Student: The target is a nucleotidyltransferase from Priestia, with this sequence: MRKIVQYETKWSLLYQMEKEALLNTLKDFSVDIEHIGSTSVPGLAGSPIVDILIGVKREEDINEVRAILKNKSHVYVAEKEMFVLLKEGVPAAHYPPIMTAKNARRLIPHDARRSHVYVTVSESPYWNERINFREQLRSSERARKKYEGMKYELSKRLWNDISTYEYKKEEFIQRSL

The starting minibinder is: MKKYTSAELNAMTSEELAAVGRADGIALDMFIALIRIVDLTKEERLYFVDKLETIFANDPEKMERIAAFRAEVEAQ

The two are predicted to dock like this:
Amino acid sequence: MRKIVQYETKWSLLYQMEKEALLNTLKDFSVDIEHIGSTSVPGLAGSPIVDILIGVKREEDINEVRAILKNKSHVYVAEKEMFVLLKEGVPAAHYPPIMTAKNARRLIPHDARRSHVYVTVSESPYWNERINFREQLRSSERARKKYEGMKYELSKRLWNDISTYEYKKEEFIQRSL
Amino acid sequence: MKKYTSAELNAMTSEELAAVGRADGIALDMFIALIRIVDLTKEERLYFVDKLETIFANDPEKMERIAAFRAEVEAQ
Repeated sequence: MRKIVQYETKWSLLYQMEKEALLNTLKDFSVDIEHIGSTSVPGLAGSPIVDILIGVKREEDINEVRAILKNKSHVYVAEKEMFVLLKEGVPAAHYPPIMTAKNARRLIPHDARRSHVYVTVSESPYWNERINFREQLRSSERARKKYEGMKYELSKRLWNDISTYEYKKEEFIQRSL
Repeated sequence: MKKYTSAELNAMTSEELAAVGRADGIALDMFIALIRIVDLTKEERLYFVDKLETIFANDPEKMERIAAFRAEVEAQ
């Protein structure tokens, strides 16, 4: 279910291609696009789903950016302000364009997902927290091993309430800031 | 493009990898160069060629270059 795999350079290549596609889609907006999550950290084992953070520079653009991505993305999970981009061969028509976090966890297997795209305001608290956490992991092998250990222990459990897993992961991130 | 070992490439962030590829110019040139040097199986290389076709679908000149690159990968 939640696979933990060794870091691979192909994740960085995939991110760069996703970024190019997103910049083309969002060419009329001023955005920052960043690689986040475990795939952004060389040497860090983790889930092989590329996490992408889009920051709109003008807060008034955020609703239009989200609307465009709904038309260019696979599934929106409003509670997480996140799009799930499905692997090729999995048509978006198989899923409602908007799903609850519970239904997305239950119905969209992780091996069907190529990327998660989060949309926020550039340099907002959320933006800064994710970038700062990435930089801590990039700069410290001890931090990487500690985070890997936490994720490995959580992944070994049979999760009936996956929101507990995500909550524990977020708690770890906040404690590390 | 400068030569890099697999270990050196594995240590790069996505930003560092993009910087290596951008030494060669435009985005398509960067992606082709990166697909050649990153440690990928043939199946994975073809997957990334498919993505290039999606990204550049509206550019006939780039699509012609991608088709030539696909033939190169298929001949491996």

All structures and binding effects discussed here are computed predictions, not measurements.

What does Phe31Arg/Leu40Tyr do to the binder?

Tutor: Phe31 rests against target Gln16, Met17 and Glu20, while Leu40 only grazes target Lys10 and Leu13. The pair is predicted to be very harmful, leaving no reliable binding arrangement. Arginine may suit the greasy surface of target Met17 poorly, but either substitution could be responsible.

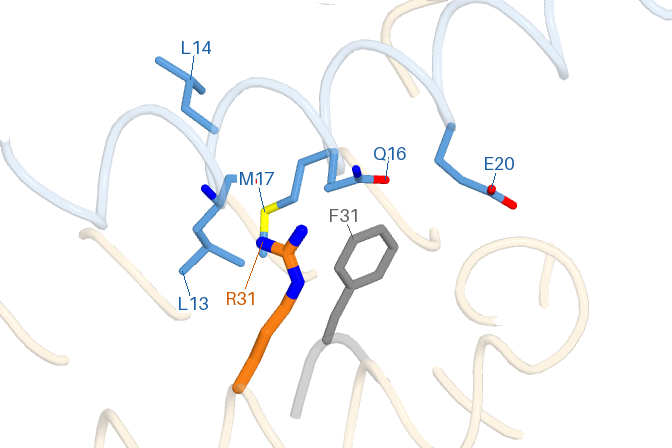
Phe31Arg overlaid on the earlier pose, with the old side chain gray, the new one orange, and target Leu13, Leu14, Gln16, Met17 and Glu20 blue. Throughout, dashed lines are the polar contacts of just the one model drawn; the description keeps to bonds found in a majority of the models.

Student: What about Ala18Gly?

Tutor: Ala18, in the binder's second helix, lies against target Gln16. This mutant is expected to be a weaker binder than the start. Glycine hardly reaches that glutamine, so losing the methyl group probably costs packing, and perhaps helix stability.

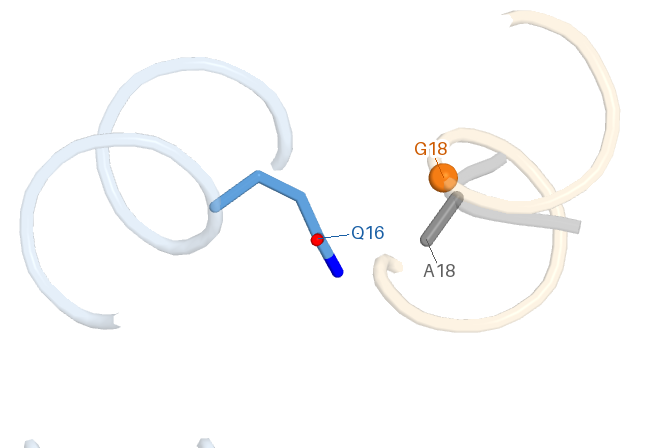
Ala18Gly beside target Gln16.

Student: And Leu9Met, in the first helix?

Tutor: Leu9 just brushes target Thr9. The substitution is predicted to be harmful. Methionine sits against that threonine and makes a backbone hydrogen bond to it, so the contacts don't explain the loss.

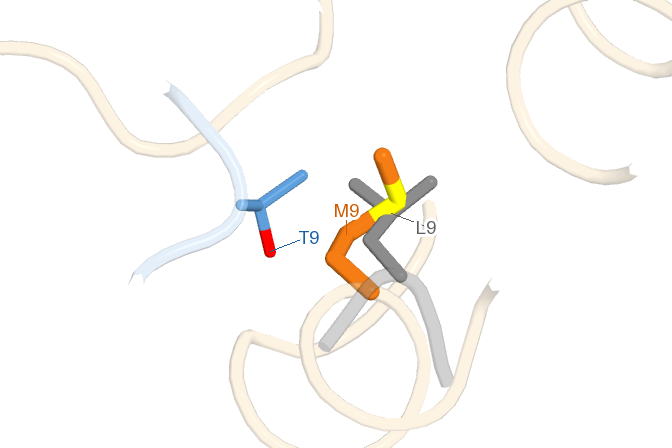
Leu9Met beside target Thr9.

Student: How does Val38Ile/Lys51Arg fare?

Tutor: Val38, in a loop, touches target Thr9. Lys51, in the fourth helix, lies on target Leu14 and Met17 and forms salt bridges with target Glu18 and Glu88, near the target's like-charged Arg114. The pair is predicted to be helpful and becomes the current lead.

Ile38 additionally reaches target Leu13. Arg51 keeps the bridges and trades packing on target Leu14 for Arg114, while binder Thr54 gains a hydrogen bond to target Glu88. Fuller hydrophobic coverage may contribute, though neither substitution is tested alone.

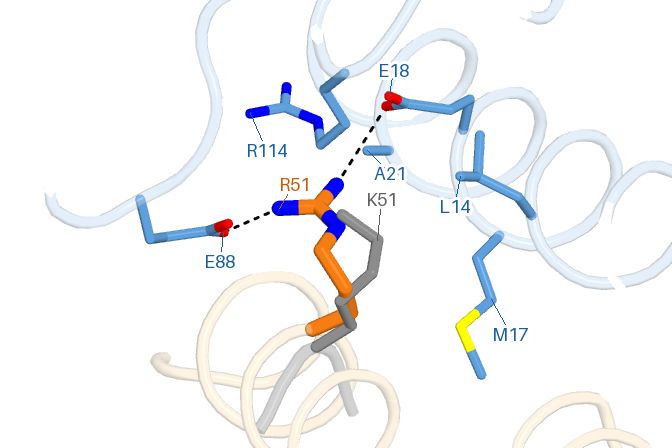
Lys51Arg among target Leu14, Met17, Glu18, Glu88 and Arg114.

Student: What happens with Phe31His on that lead?

Tutor: Phe31, in the third helix, covers target Gln16, Met17 and Glu20. The mutant is expected to be a much weaker binder, and no convincing complex emerges. In this background, the smaller, more polar ring may be a poor replacement for phenylalanine's packing.

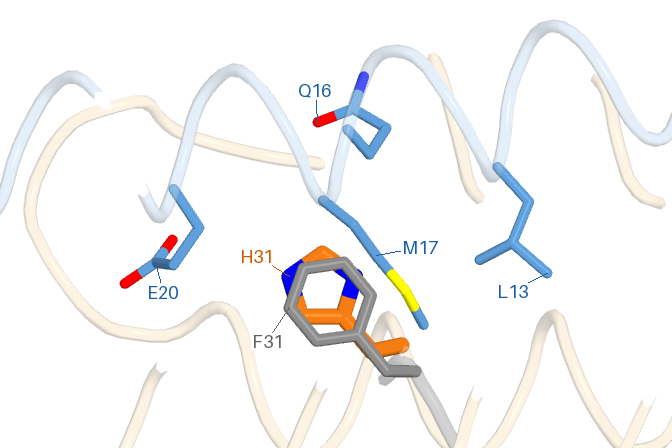
Phe31His with target Leu13, Gln16, Met17 and Glu20.

Student: What about Asn10Phe/Ala18Tyr/Arg22Leu?

Tutor: Asn10 touches target Tyr7 and hydrogen-bonds with target Thr9, Ala18 meets target Gln16, and Arg22 has no lasting target partner. The combination is predicted to be very harmful, with no dependable pose. Lost hydrogen bonding or crowding by the new rings could be the cause.

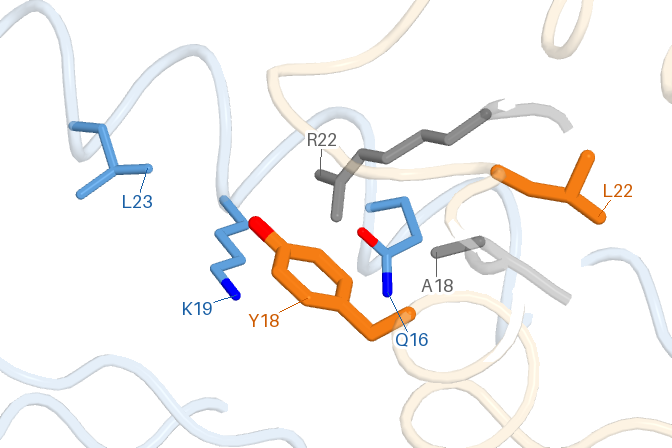
Ala18Tyr/Arg22Leu overlaid on the earlier pose, near target Gln16, Lys19 and Leu23.

Student: And the charge reversal Glu15Lys?

Tutor: Glu15, in the second helix, forms salt bridges with target Arg134 and Arg138, although target Glu34 is nearby. A weaker binder is expected. Lysine finds no steady partner, and binder Ser14, Leu17 and Ala18 lose packing on target Ser12, Thr9 and Gln16, respectively. The acid probably anchors this helix to the arginines.

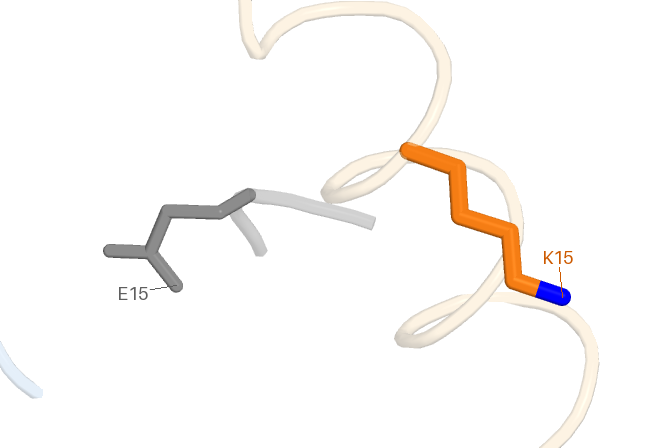
Glu15Lys with the old binder overlaid on the new pose and no target residue within drawing range.

Student: What does Leu52Val/Thr54Arg do?

Tutor: Both sit in the fourth helix, where Leu52 touches target Met17 and Thr54 hydrogen-bonds to target Glu88. This mutant is expected to be a stronger binder and takes over as the current lead. Val52 retains the methionine contact, and Arg54 lies against the glutamate in a salt bridge. Binder Arg22 also gains a bridge to target Glu20. Better charge pairing is a plausible reason, but the two substitutions' effects can't be separated.

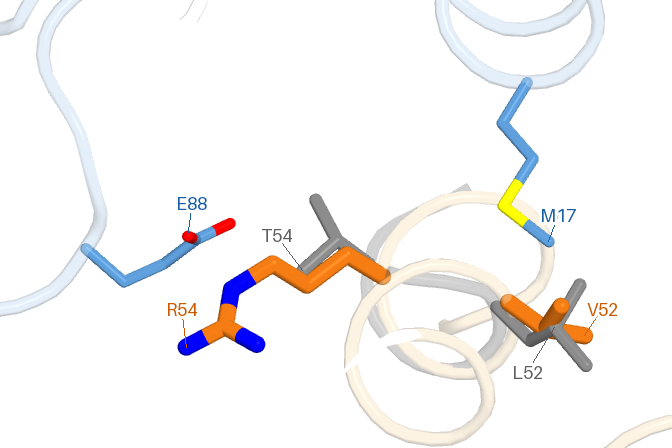
Leu52Val/Thr54Arg with target Met17 and Glu88.

Student: How does Phe31His behave in this background?

Tutor: Phe31 still rests on target Gln16, Met17 and Glu20. The substitution is again predicted to be very harmful, without a credible docked arrangement. The changes at binder positions 52 and 54 evidently don't compensate for it.

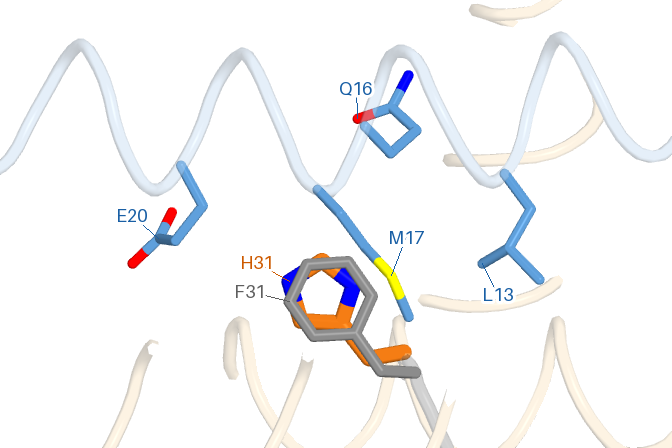
Phe31His beside target Leu13, Gln16, Met17 and Glu20.

Student: And Asn10Asp?

Tutor: Asn10, in the first helix, hydrogen-bonds to target Thr9. The change is predicted to be harmful. Aspartate keeps that bond, but the bridge from binder Arg22 to target Glu20 disappears. The added charge may subtly shift the binder, though the local contact offers no explanation.

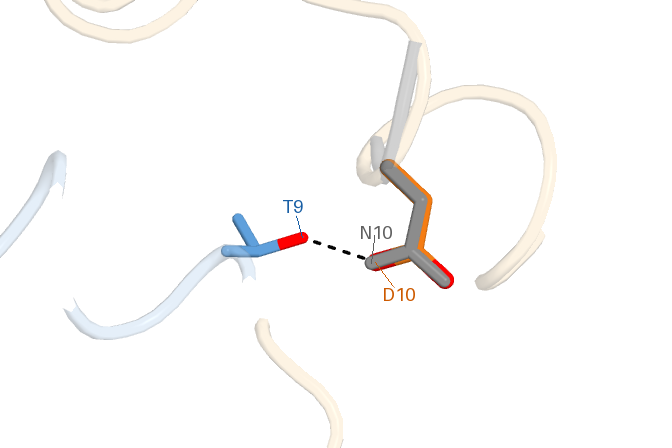
Asn10Asp beside target Thr9.

Student: What about Leu17Phe/Phe31Trp/Arg51Tyr?

Tutor: Binder Leu17 touches target Thr9 and Ser12, and Phe31 covers target Gln16, Met17 and Glu20. Arg51 lies against target Met17, Glu88 and Arg114, bridging to target Glu18 and Glu88. A much weaker binder is expected, with no trustworthy pose. One or more of the bulky rings may not fit.

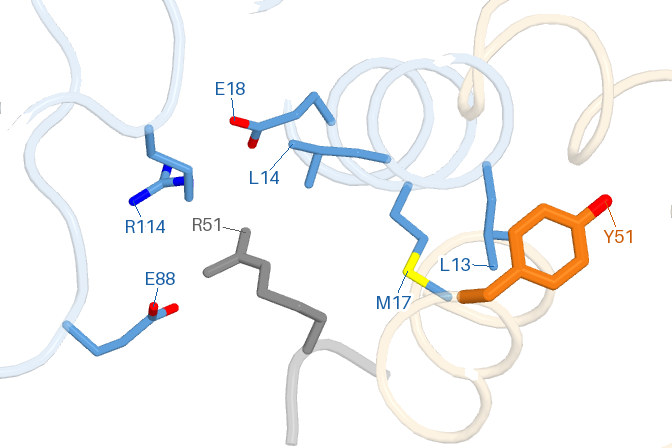
Arg51Tyr overlaid on the earlier pose, near target Leu14, Met17, Glu18, Glu88 and Arg114.

Student: And Arg51Tyr alone?

Tutor: Arg51 pairs with target Glu18 and Glu88, but also sits close to the positive target Arg114. This substitution is predicted to be helpful and joins the current lead. Tyrosine spreads over target Leu14, Met17, Glu18 and Arg114, and hydrogen-bonds to that glutamate. Ring packing and relief from repulsion may outweigh the lost salt bridges. This points to Leu17Phe, Phe31Trp or both as the previous mutant's problem.

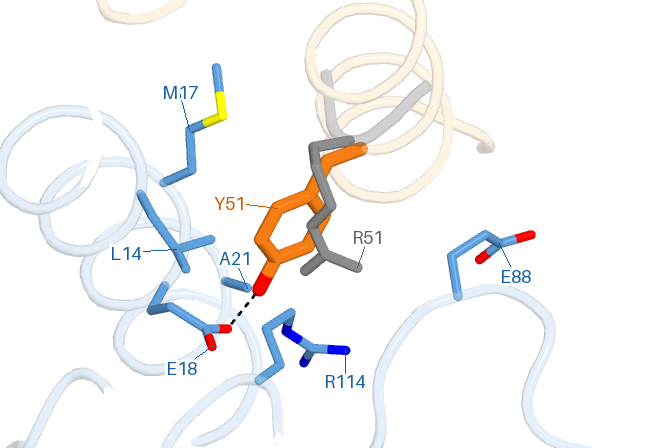
Arg51Tyr among target Leu14, Met17, Glu18, Glu88 and Arg114.

Student: What does Tyr51Lys do?

Tutor: Tyr51 has that broad contact from target Leu14 to Arg114, plus the hydrogen bond to target Glu18. Restoring lysine is predicted to be very harmful. It touches target Leu14 and Met17 and bridges to target Glu18 and Glu88, but puts positive charge back near target Arg114. Binder Tyr47 gains a hydrogen bond to target Glu88, while binder Arg22 loses its bridge to target Glu20. Salt bridges alone seem insufficient here: unlike tyrosine and arginine, lysine doesn't nestle against target Arg114.

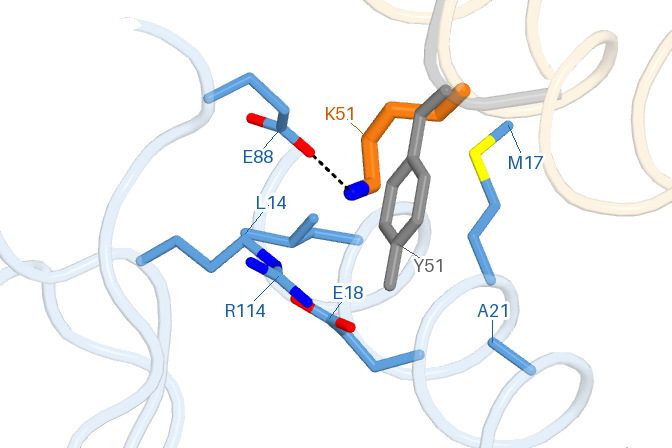
Tyr51Lys among target Leu14, Met17, Glu18, Glu88 and Arg114.

Student: How about Leu9Tyr/Arg22Asn/Val52Asn?

Tutor: Leu9 skims target Thr9, Arg22 pairs with target Glu20, and Val52 rests on target Met17. The mutant is expected to be a much weaker binder and has no well-defined placement. Removing a salt bridge and putting a polar amide against methionine could both contribute, as could the tyrosine.

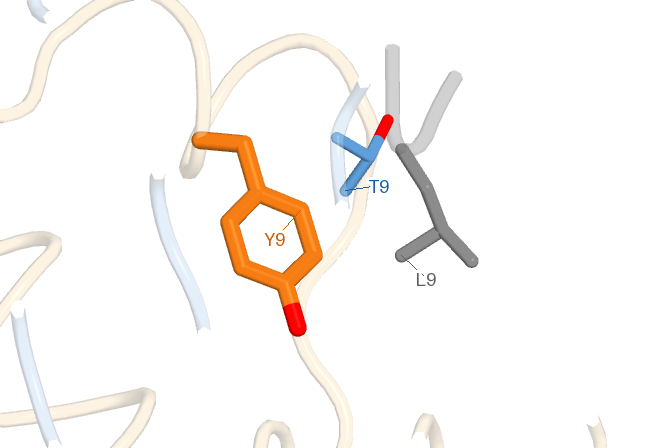
Leu9Tyr overlaid on the earlier pose, beside target Thr9.

Student: What happens with Ile26Gly/Phe31His/Tyr51Arg?

Tutor: Ile26 is a loop residue without steady target contact. Phe31 meets target Gln16, Met17 and Glu20, and Tyr51 covers target Leu14, Met17, Glu18 and Arg114. The combination is predicted to be helpful and becomes the current lead.

His31 lies on target Gln16 and Met17, Arg51 recovers the bridges to target Glu18 and Glu88, and Gly26 has no steady partner. Binder Ile55 replaces binder Ala27 in packing against target Glu20, and binder Leu17 loses target Thr9.

Only Gly26 distinguishes this mutant from the second Phe31His mutant, so glycine is what makes histidine acceptable in that background. Perhaps it lets the loop turn differently and reseat the third helix, although the contacts don't establish that.

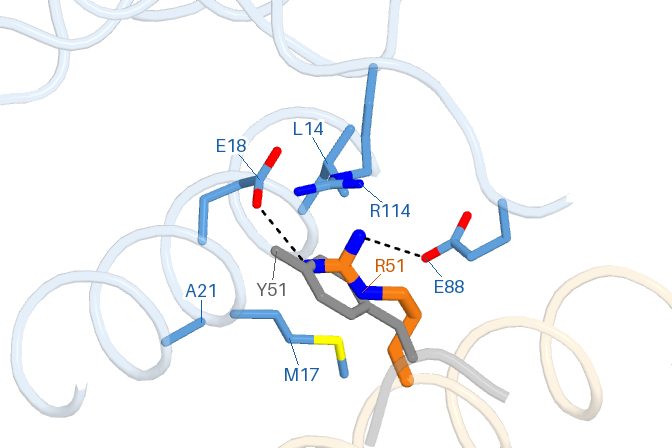
Tyr51Arg among target Leu14, Met17, Glu18, Glu88 and Arg114.

Student: And Leu9Met/Val52Arg?

Tutor: Leu9 scarcely reaches target Thr9, and Val52 contacts target Met17. The pair is predicted to be very harmful, yielding no reliable complex. Leu9Met was already unfavorable alone, and a long, charged side chain probably disrupts the packing around target Met17.

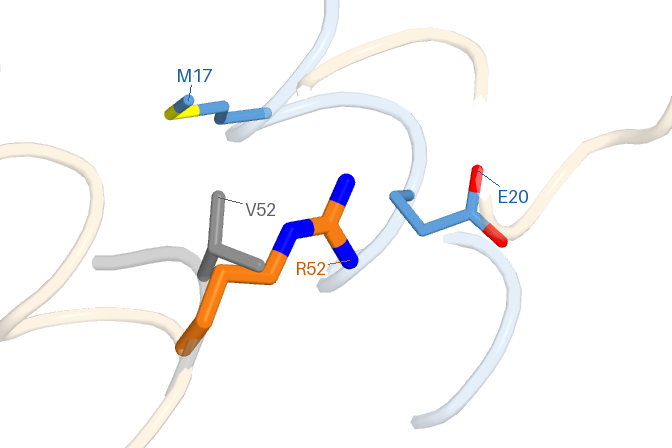
Val52Arg overlaid on the earlier pose, near target Met17 and Glu20.

Student: What does Leu34Gly/Arg51Phe do?

Tutor: Leu34, in the third helix, sits on target Leu13. Arg51 touches target Met17 and Arg114 and bridges to target Glu18 and Glu88. A much weaker binder is expected, and its placement is uncertain. Glycine may leave a cavity and loosen the helix, while phenylalanine lacks the polar groups that arginine and tyrosine offer target Glu18.

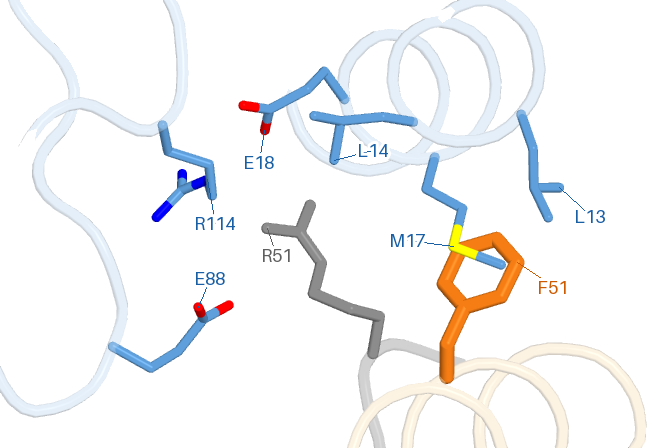
Arg51Phe overlaid on the earlier pose, near target Leu14, Met17, Glu18, Glu88 and Arg114.

Student: How does Ala27Asp/Arg51Lys fare?

Tutor: Ala27, in the third helix, lightly touches target Glu20, and Arg51 has the packing and bridges just described. This pair is predicted to be very harmful, with no convincing pose. Aspartate may repel target Glu20, and lysine has already compared poorly with tyrosine at binder position 51, but neither effect is isolated here.

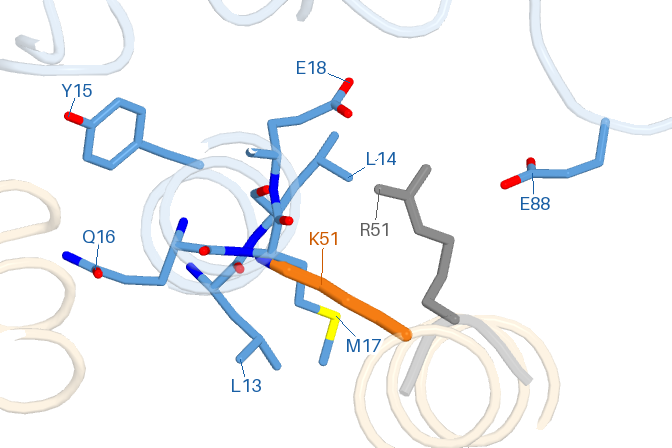
Arg51Lys overlaid on the earlier pose, near target Leu14, Met17, Glu18 and Glu88.

Student: Which design comes out best overall?

Tutor: The lead carrying Ile26Gly/Phe31His/Val38Ile/Lys51Arg/Leu52Val/Thr54Arg. It is expected to be a much stronger binder than the start, and its interface is modelled with confidence. Its sequence is: MKKYTSAELNAMTSEELAAVGRADGGALDMHIALIRIIDLTKEERLYFVDRVERIFANDPEKMERIAAFRAEVEAQ

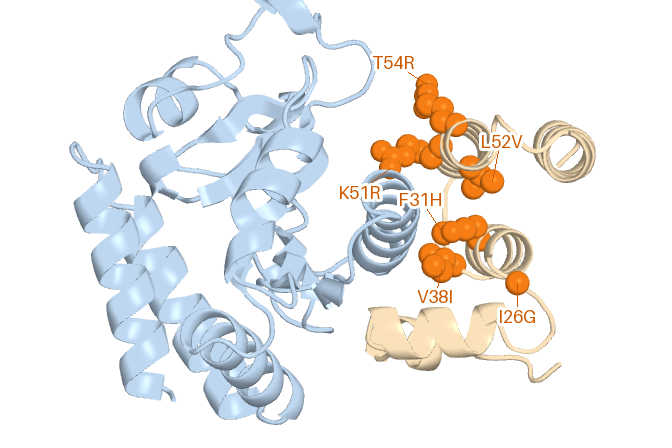
The whole final complex, with the target pale blue, the binder pale orange and side chains that differ from the start as orange spheres.

Student: What does this target want from a binder?

Tutor: The predictions favor a hydrophobic center over target Leu13, Leu14 and Met17, supplied by binder Leu34, Ile35, Ile38, Phe48, Val52 and Ile55. Binder position 31 borders it with a modest ring: phenylalanine, or histidine when accompanied by Gly26.

Around that center, they favor complementary charges. Binder Glu15 faces target Arg134 and Arg138, binder Glu44 meets target Lys10, and binder Arg22 and Arg54 pair with target Glu20 and Glu88, respectively. Binder position 51 does best with arginine or tyrosine, which combine packing against target Met17 and Arg114 with a polar link to target Glu18. The favored design also keeps neutral hydrogen bonders, binder Asn10 and Ser14, at target Thr9 and His35, and a small binder Ala18 against target Gln16.

On the binder, the predictions disfavor lysine at 15 or 51, aspartate at 10, methionine at 9, glycine at 18, and histidine at 31 without the loop glycine. More tentatively, because the substitutions come in combinations, they argue against polar residues at 52, an acid at 27, glycine at 34, and arginine or tryptophan at 31.